# Designing a nanobody against a YdhG-like protein

The target is a YdhG-like domain-containing protein from the Terrabacteria group.

Target sequence: METFEEFLETIENPDHREQTKKVLDWVSESYPELGQRIGWNQPMFTHHGTFILAFSTSKKHLAVSPEKAGIDYFADEIRKAGHDHSKMLVRFPWGKPVDYELLGKMIEFNIKDKAECTTFWRK

Starting nanobody, numbered sequentially rather than by an antibody scheme: QVQLQESGGGLVQPGGSLRLSCAASGFTIGGHSMSWVRQAPGEGREWVSGILADSDITDYADSVKGRFTIARDNVKNTLYLLMDSLKSDDTAVYYCAKANKIFWYDEIEEYDSWGQGTQVTVSS

All structures and outcomes here are computed predictions, and none has been confirmed by experiment.

## 1. Trp104→Tyr

Q: Trp104, in the binder's CDR3 loop, rests against target Met88. How would you tag the Trp104→Tyr variant: better, worse or tie?

A: A predicted tie, so the starting design remains the current lead. Tyr104 finds no steady partner, which suggests that the tryptophan's contact adds little.

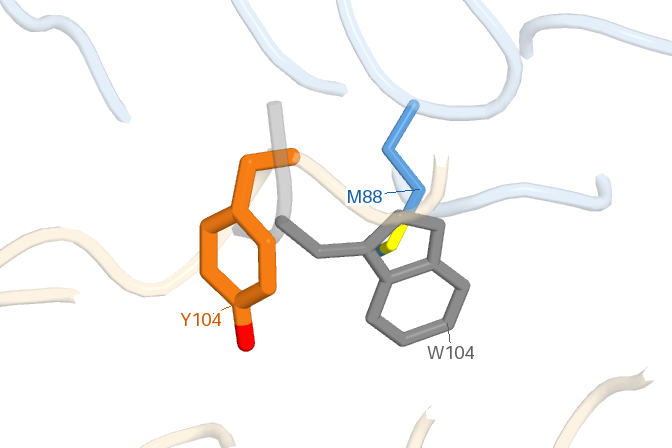
Trp104→Tyr beside target Met88, with the old side chain gray, the new one orange and the target blue. In every panel, a dashed line is a polar contact in that particular model; the text goes by what most predictions agree on, which may be fewer bonds.

## 2. Ser55→Gly/Phe103→Leu

Q: Ser55 in CDR2 grazes target Trp121, while Phe103 in CDR3 sits among target Phe51, Ser65, Met88, Leu89 and Trp121. Does Ser55→Gly/Phe103→Leu give the target a stronger partner than the current lead?

A: No, a weaker one is predicted, with no reliable binding pose. Leucine may fill this largely hydrophobic pocket less well, though the glycine could also contribute.

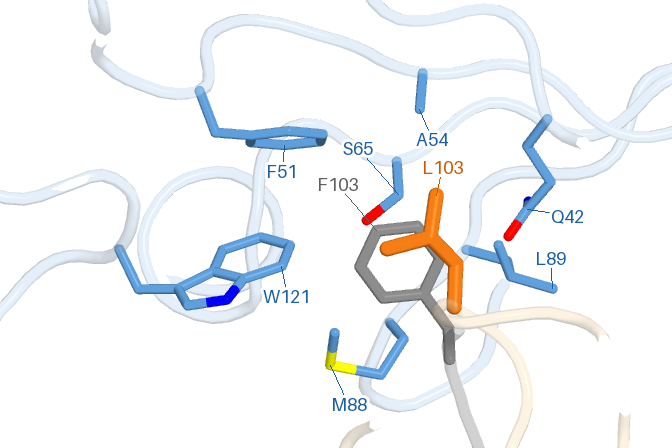
Phe103→Leu among target Phe51, Met88, Leu89 and Trp121.

## 3. Gly31→Phe/Ile102→Leu

Q: The backbone of Gly31 in CDR1 hydrogen-bonds to target Trp40. Ile102 in CDR3 touches target Trp40, Met44 and Trp121, and its backbone bonds to Gln42. Would Gly31→Phe/Ile102→Leu hurt the binder's grip?

A: No, predicted binding holds steady, and the lead is unchanged. All these contacts persist, probably because leucine is a similarly sized hydrophobe and the hydrogen bonds use the binder's backbone.

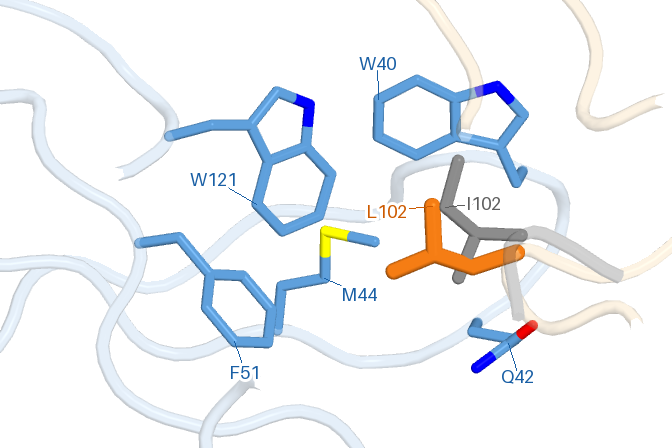
Ile102→Leu beside target Trp40, Gln42, Met44 and Trp121.

## 4. Lys101→Asn

Q: Lys101 in CDR3 lies against target Gln42 and Ser56 and hydrogen-bonds to the backbone of Thr57. Could Lys101→Asn cost the binder some grip?

A: No, the modelled grip stays about as before, and the lead keeps lysine. Asn101 still touches Gln42 and bonds to Ser56, so one polar contact seems to replace another.

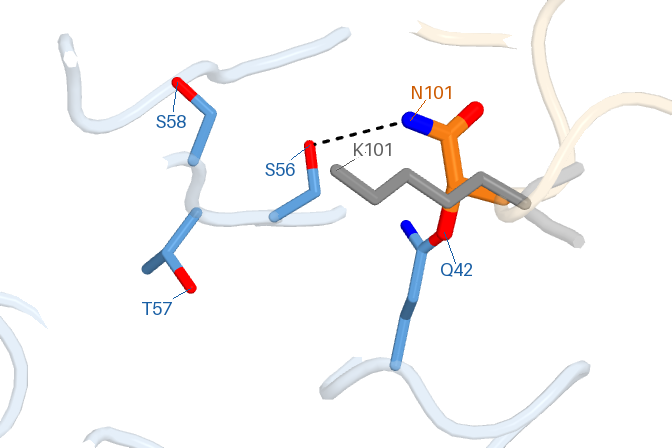
Lys101→Asn near target Gln42, Ser56 and Thr57.

## 5. Ile102→Arg/Phe103→Val/Tyr105→Met

Q: Binder Ile102 and Phe103 cover the hydrophobic surface around target Trp121, and nearby Tyr105 brushes target Leu89 and Arg91. Is Ile102→Arg/Phe103→Val/Tyr105→Met better, worse or a tie?

A: Far worse in the prediction, with no trustworthy pose. Putting a charge on a nonpolar surface and shrinking the pocket residue are both plausible causes, but this variant cannot separate its mutations.

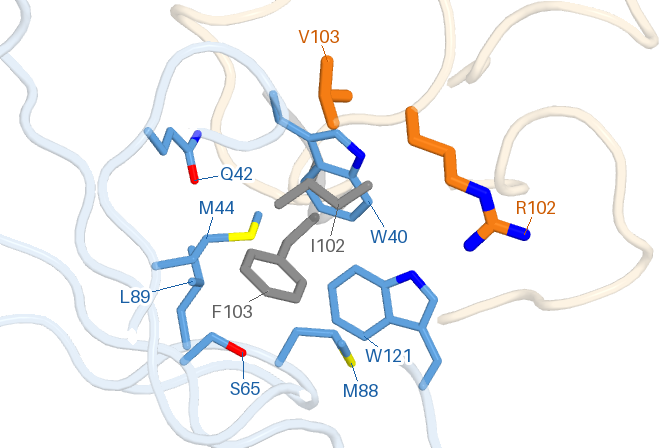
Ile102→Arg/Phe103→Val among target Trp40, Met44, Met88 and Trp121.

## 6. Asp54→Ser/Glu107→Arg

Q: Asp54 in CDR2 leans on target Trp40, and Glu107 in CDR3 forms a salt bridge with target Arg91. Can you work out whether Asp54→Ser/Glu107→Arg makes a stronger partner?

A: It is predicted to make a weaker one. Ser54 scarcely reaches Trp40. Arg107 pairs with target Asp84 but also lies against the positive Arg91, so repulsion, reduced packing at position 54, or both may be responsible.

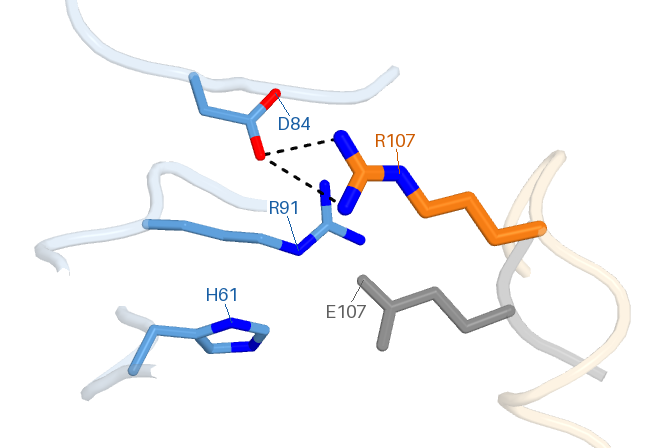
Glu107→Arg near target His61, Asp84 and Arg91.

## 7. Ala53→Phe/Ile102→Leu/Phe103→Trp

Q: Ala53 in CDR2 and Ile102 in CDR3 both touch target Trp40, while Phe103 occupies the pocket. Would Ala53→Phe/Ile102→Leu/Phe103→Trp hurt the grip?

A: Yes, it is expected to weaken binding, and the pose becomes uncertain. Since Leu102 is tolerated in variant 3, crowding by one or both new rings is the likelier explanation.

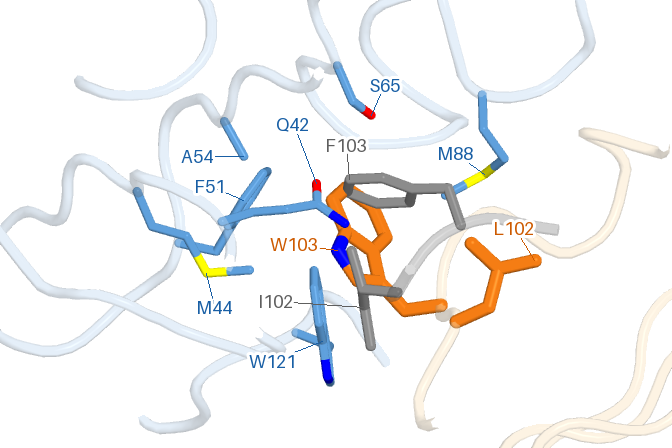
Ile102→Leu/Phe103→Trp among target Met44, Phe51, Met88 and Trp121.

## 8. Ser55→Glu

Q: Binder Ser55 only skims target Trp121. Could Ser55→Glu cost some grip?

A: Yes, the computed grip loosens. Glu55 actually makes fuller contact with Trp121, so the contacts do not explain the loss.

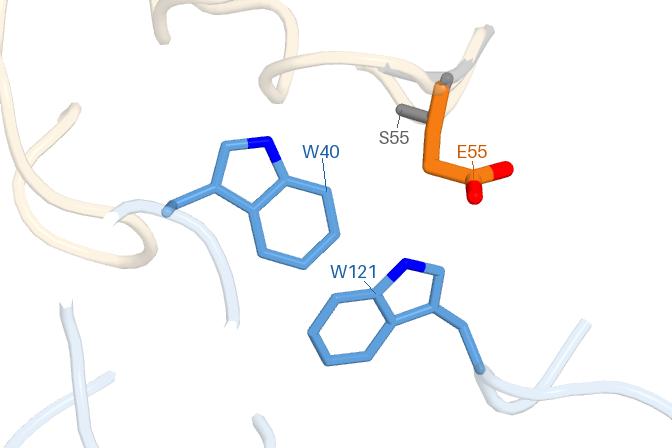
Ser55→Glu near target Trp40 and Trp121, with the old binder laid onto the new pose.

## 9. Phe103→Val

Q: The ring of binder Phe103 nestles among target Phe51, Ser65, Met88, Leu89 and Trp121. Which tag fits Phe103→Val alone: better, worse or tie?

A: Far worse, by prediction, and the binder cannot be placed with confidence. Valine is hydrophobic but probably too short to fill the pocket. This mutation could by itself account for variant 5.

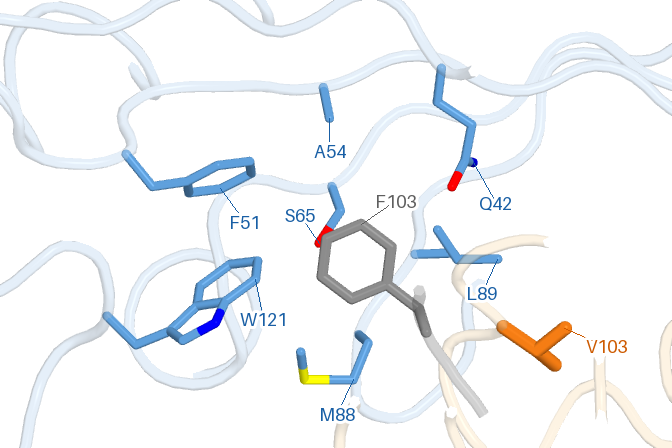
Phe103→Val among target Phe51, Ser65, Met88, Leu89 and Trp121.

## 10. Asn100→Lys/Trp104→Tyr/Tyr105→Ile

Q: In CDR3, Asn100 grazes target Trp40, Trp104 rests on target Met88, and Tyr105 brushes target Leu89 and Arg91. Does Asn100→Lys/Trp104→Tyr/Tyr105→Ile offer a stronger partner?

A: Yes, it is predicted to be stronger and becomes the current lead. Tyr104 hydrogen-bonds to target His61 and touches Leu89, Ile105 takes over Met88, and Lys100 has no steady contact. Elsewhere, binder Asp59 gains a salt bridge to target Lys68, Phe103 reaches target Met44, and Glu107 meets target Ser86.

Because Trp104→Tyr alone ties, the gain appears to need at least one accompanying mutation, perhaps to reseat the loop.

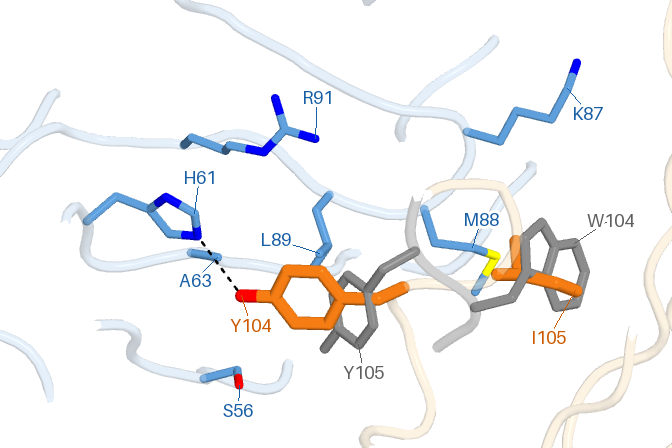
Trp104→Tyr/Tyr105→Ile beside target His61, Met88 and Leu89.

## 11. Tyr104→Arg

Q: Binder Tyr104 now engages target His61 and Leu89. Would Tyr104→Arg hurt the grip?

A: Yes, predicted binding weakens sharply, and no dependable pose emerges. With tryptophan and tyrosine both accommodated, this site seems to suit an aromatic ring better than a flexible, positive side chain.

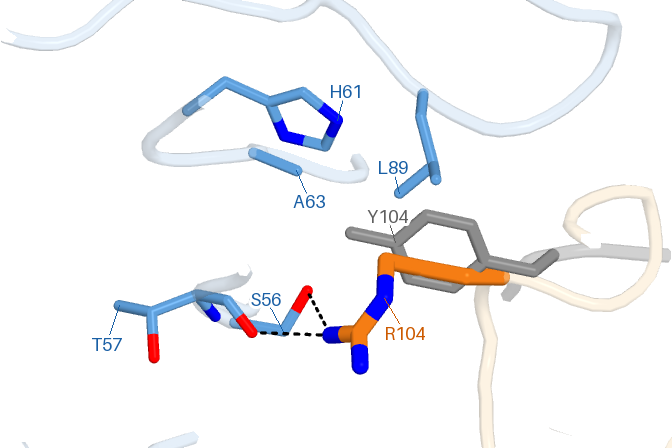
Tyr104→Arg near target Ser56, His61 and Leu89.

## 12. Asp59→Tyr/Asp106→Glu

Q: Asp59 in CDR2 forms salt bridges with target Lys68 and Lys87. Asp106 in CDR3 touches that same Lys87 and hydrogen-bonds to its backbone. Could Asp59→Tyr/Asp106→Glu cost some grip?

A: No, the modelled grip tightens, and both mutations join the lead. Tyr59 lies against both lysines and target Met88, while Glu106 keeps the backbone bond and adds target Ser86. Binder Leu52 loses Met88, and Glu107 its packing against Ser86.

A ring against the lysines' carbon chains may be worth more than surface salt bridges, although glutamate's longer reach could equally matter.

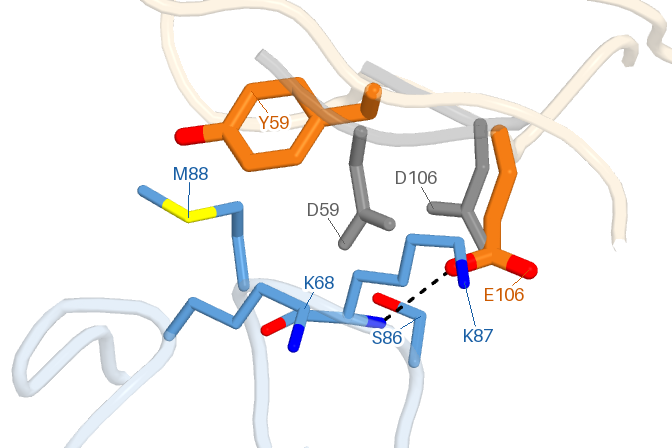
Asp59→Tyr/Asp106→Glu beside target Lys68, Ser86, Lys87 and Met88.

## 13. Lys101→Tyr/Ile102→Tyr/Phe103→Gln

Q: Binder Lys101 bonds to the backbone of target Thr57, Ile102 touches target Trp40 and Trp121, and Phe103 fills the pocket. Is Lys101→Tyr/Ile102→Tyr/Phe103→Gln better, worse or a tie?

A: It is computed to be far worse. Both tyrosines find additional contacts, and Gln103 hydrogen-bonds to target Gln42 and Ser56. However, position 103 no longer touches target Met44, Phe51 or Trp121. In CDR2, Leu52 and Ile57 leave Trp121, and Asp54 loses a hydrogen bond to Trp40. The new contacts apparently cannot repay these losses.

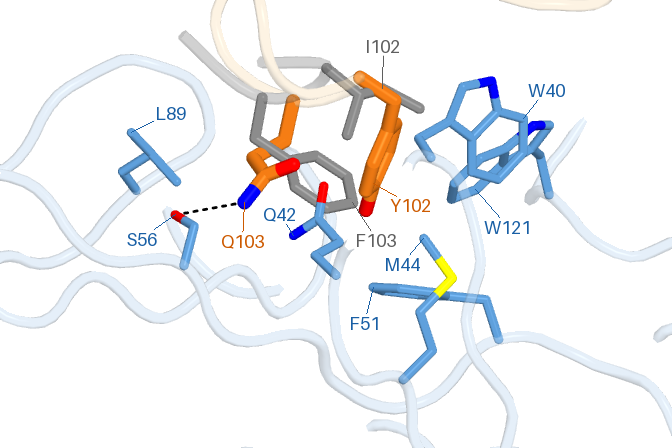
Ile102→Tyr/Phe103→Gln among target Trp40, Gln42, Phe51, Ser56 and Trp121.

## 14. Asp54→Ser/Glu106→Asp

Q: Binder Asp54 touches and hydrogen-bonds to target Trp40, and Glu106 spans target Ser86 and Lys87. Can you tell whether Asp54→Ser/Glu106→Asp gives a stronger partner than the current lead?

A: The prediction is a weaker one. Ser54 touches Trp40 without the hydrogen bond, and Asp106 holds Lys87 but misses Ser86. Binder Tyr59 and Tyr104 also lose some packing, while Leu52 and Glu107 regain some. Either shortened side chain could be the cause.

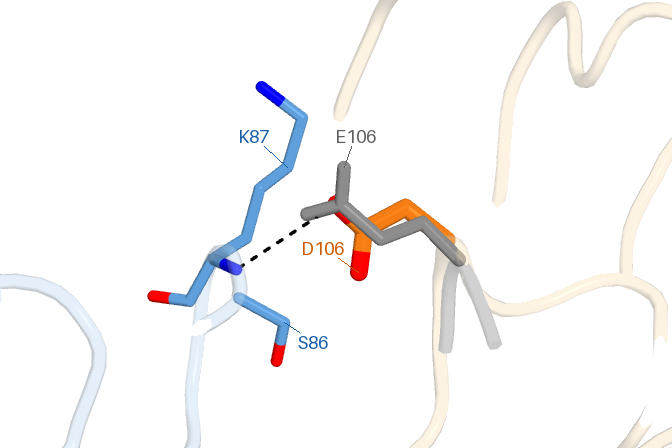
Glu106→Asp beside target Ser86 and Lys87.

## 15. Tyr59→Phe

Q: Binder Tyr59 rests against target Lys68, Lys87 and Met88. Would Tyr59→Phe hurt the grip?

A: No, it is predicted to improve it, and Phe59 enters the lead. The ring keeps the same partners, and binder Leu52 returns to Met88. The hydroxyl seems unnecessary and may carry a cost when shielded from water.

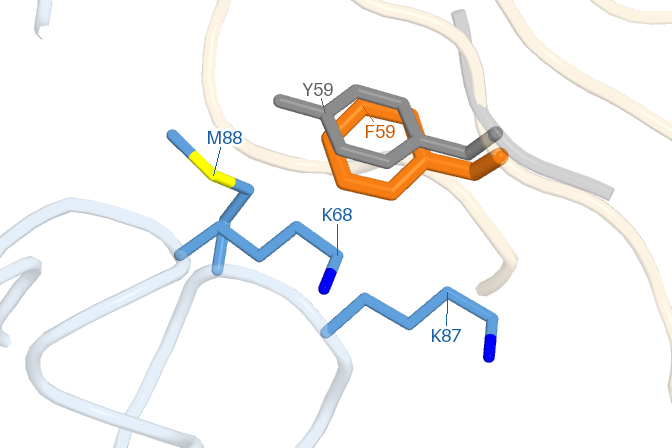
Tyr59→Phe against target Lys68, Lys87 and Met88.

## 16. Phe59→Asp/Ile105→Tyr/Glu106→Asp

Q: Binder Phe59, Ile105 and Glu106 together hold the target loop from Ser86 to Met88, with Phe59 also touching target Lys68. Could Phe59→Asp/Ile105→Tyr/Glu106→Asp cost some grip?

A: Yes, the predicted grip loosens greatly. Asp59 forms a salt bridge with Lys87 but leaves Lys68 and Met88, while Tyr105 keeps Met88. Asp106 loses both Ser86 and the backbone bond to Lys87, and binder Glu107 loses a hydrogen bond to Ser86. The salt bridge seems a poor substitute for the broader hold on this loop.

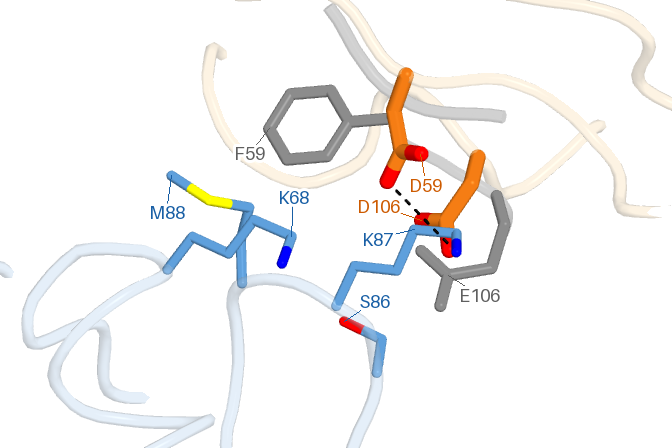
Phe59→Asp/Glu106→Asp beside target Lys68, Ser86, Lys87 and Met88.

## 17. Asp54→Tyr

Q: Binder Asp54 sits against target Trp40 and hydrogen-bonds to it. How would you tag Asp54→Tyr: better, worse or tie?

A: Worse, as modelled. Tyr54 keeps the contact but not the hydrogen bond. Both variants carrying Ser54 also fare worse, consistent with a preference for aspartate here.

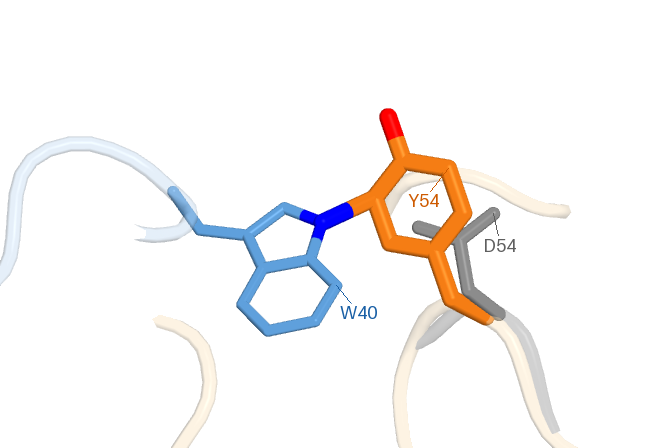
Asp54→Tyr beside target Trp40.

## The best design

Variant 15 is the overall best. It differs from the start by Asp59→Phe/Asn100→Lys/Trp104→Tyr/Tyr105→Ile/Asp106→Glu, ranks far above it in the predictions, and has a confidently modelled interface.

Its sequence: QVQLQESGGGLVQPGGSLRLSCAASGFTIGGHSMSWVRQAPGEGREWVSGILADSDITFYADSVKGRFTIARDNVKNTLYLLMDSLKSDDTAVYYCAKAKKIFYIEEIEEYDSWGQGTQVTVSS

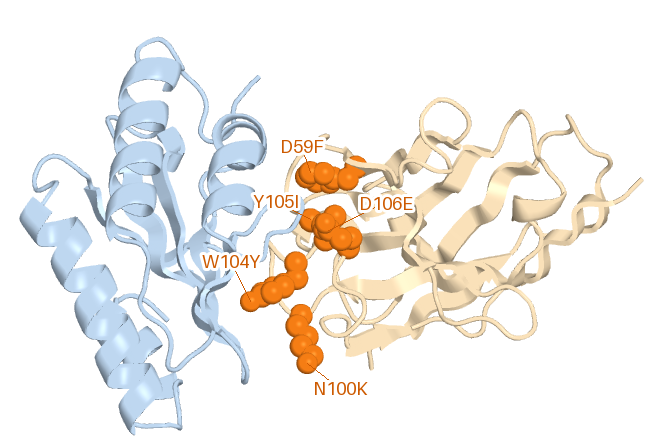
The whole final complex, with the target pale blue, the binder pale orange and side chains that differ from the start as orange spheres.

## What this target wants from a binder

The predictions favor a hydrophobic center in CDR3. Phe103 fills the pocket lined by target Met44, Phe51, Met88, Leu89 and Trp121, and every variant that replaces it fares worse. Beside it, position 102 suits isoleucine or leucine. Tyr104, alongside Ile105 on target Met88, offers a ring for target Leu89 and a hydrogen bond for His61.

Around that center, they favor a nonpolar ring at binder position 59 against target Lys68, Lys87 and Met88, with Leu52 and Ile57 covering target Trp121. Acidic side chains supply much of the polar rim: Asp54 bonds to target Trp40, Glu106 to the backbone of target Lys87, and Glu107 to target Ser86 and Arg91. Binder positions 31 and 101 appear more forgiving.

The predictions argue against valine at 103, arginine at 104, glutamate at 55 and tyrosine at 54. Combined mutations also cast doubt on leucine, tryptophan or glutamine at 103, aspartate at 59, and a positive charge facing target Arg91. Extra contacts alone do not guarantee better predicted binding, especially when they come at the expense of the hydrophobic center.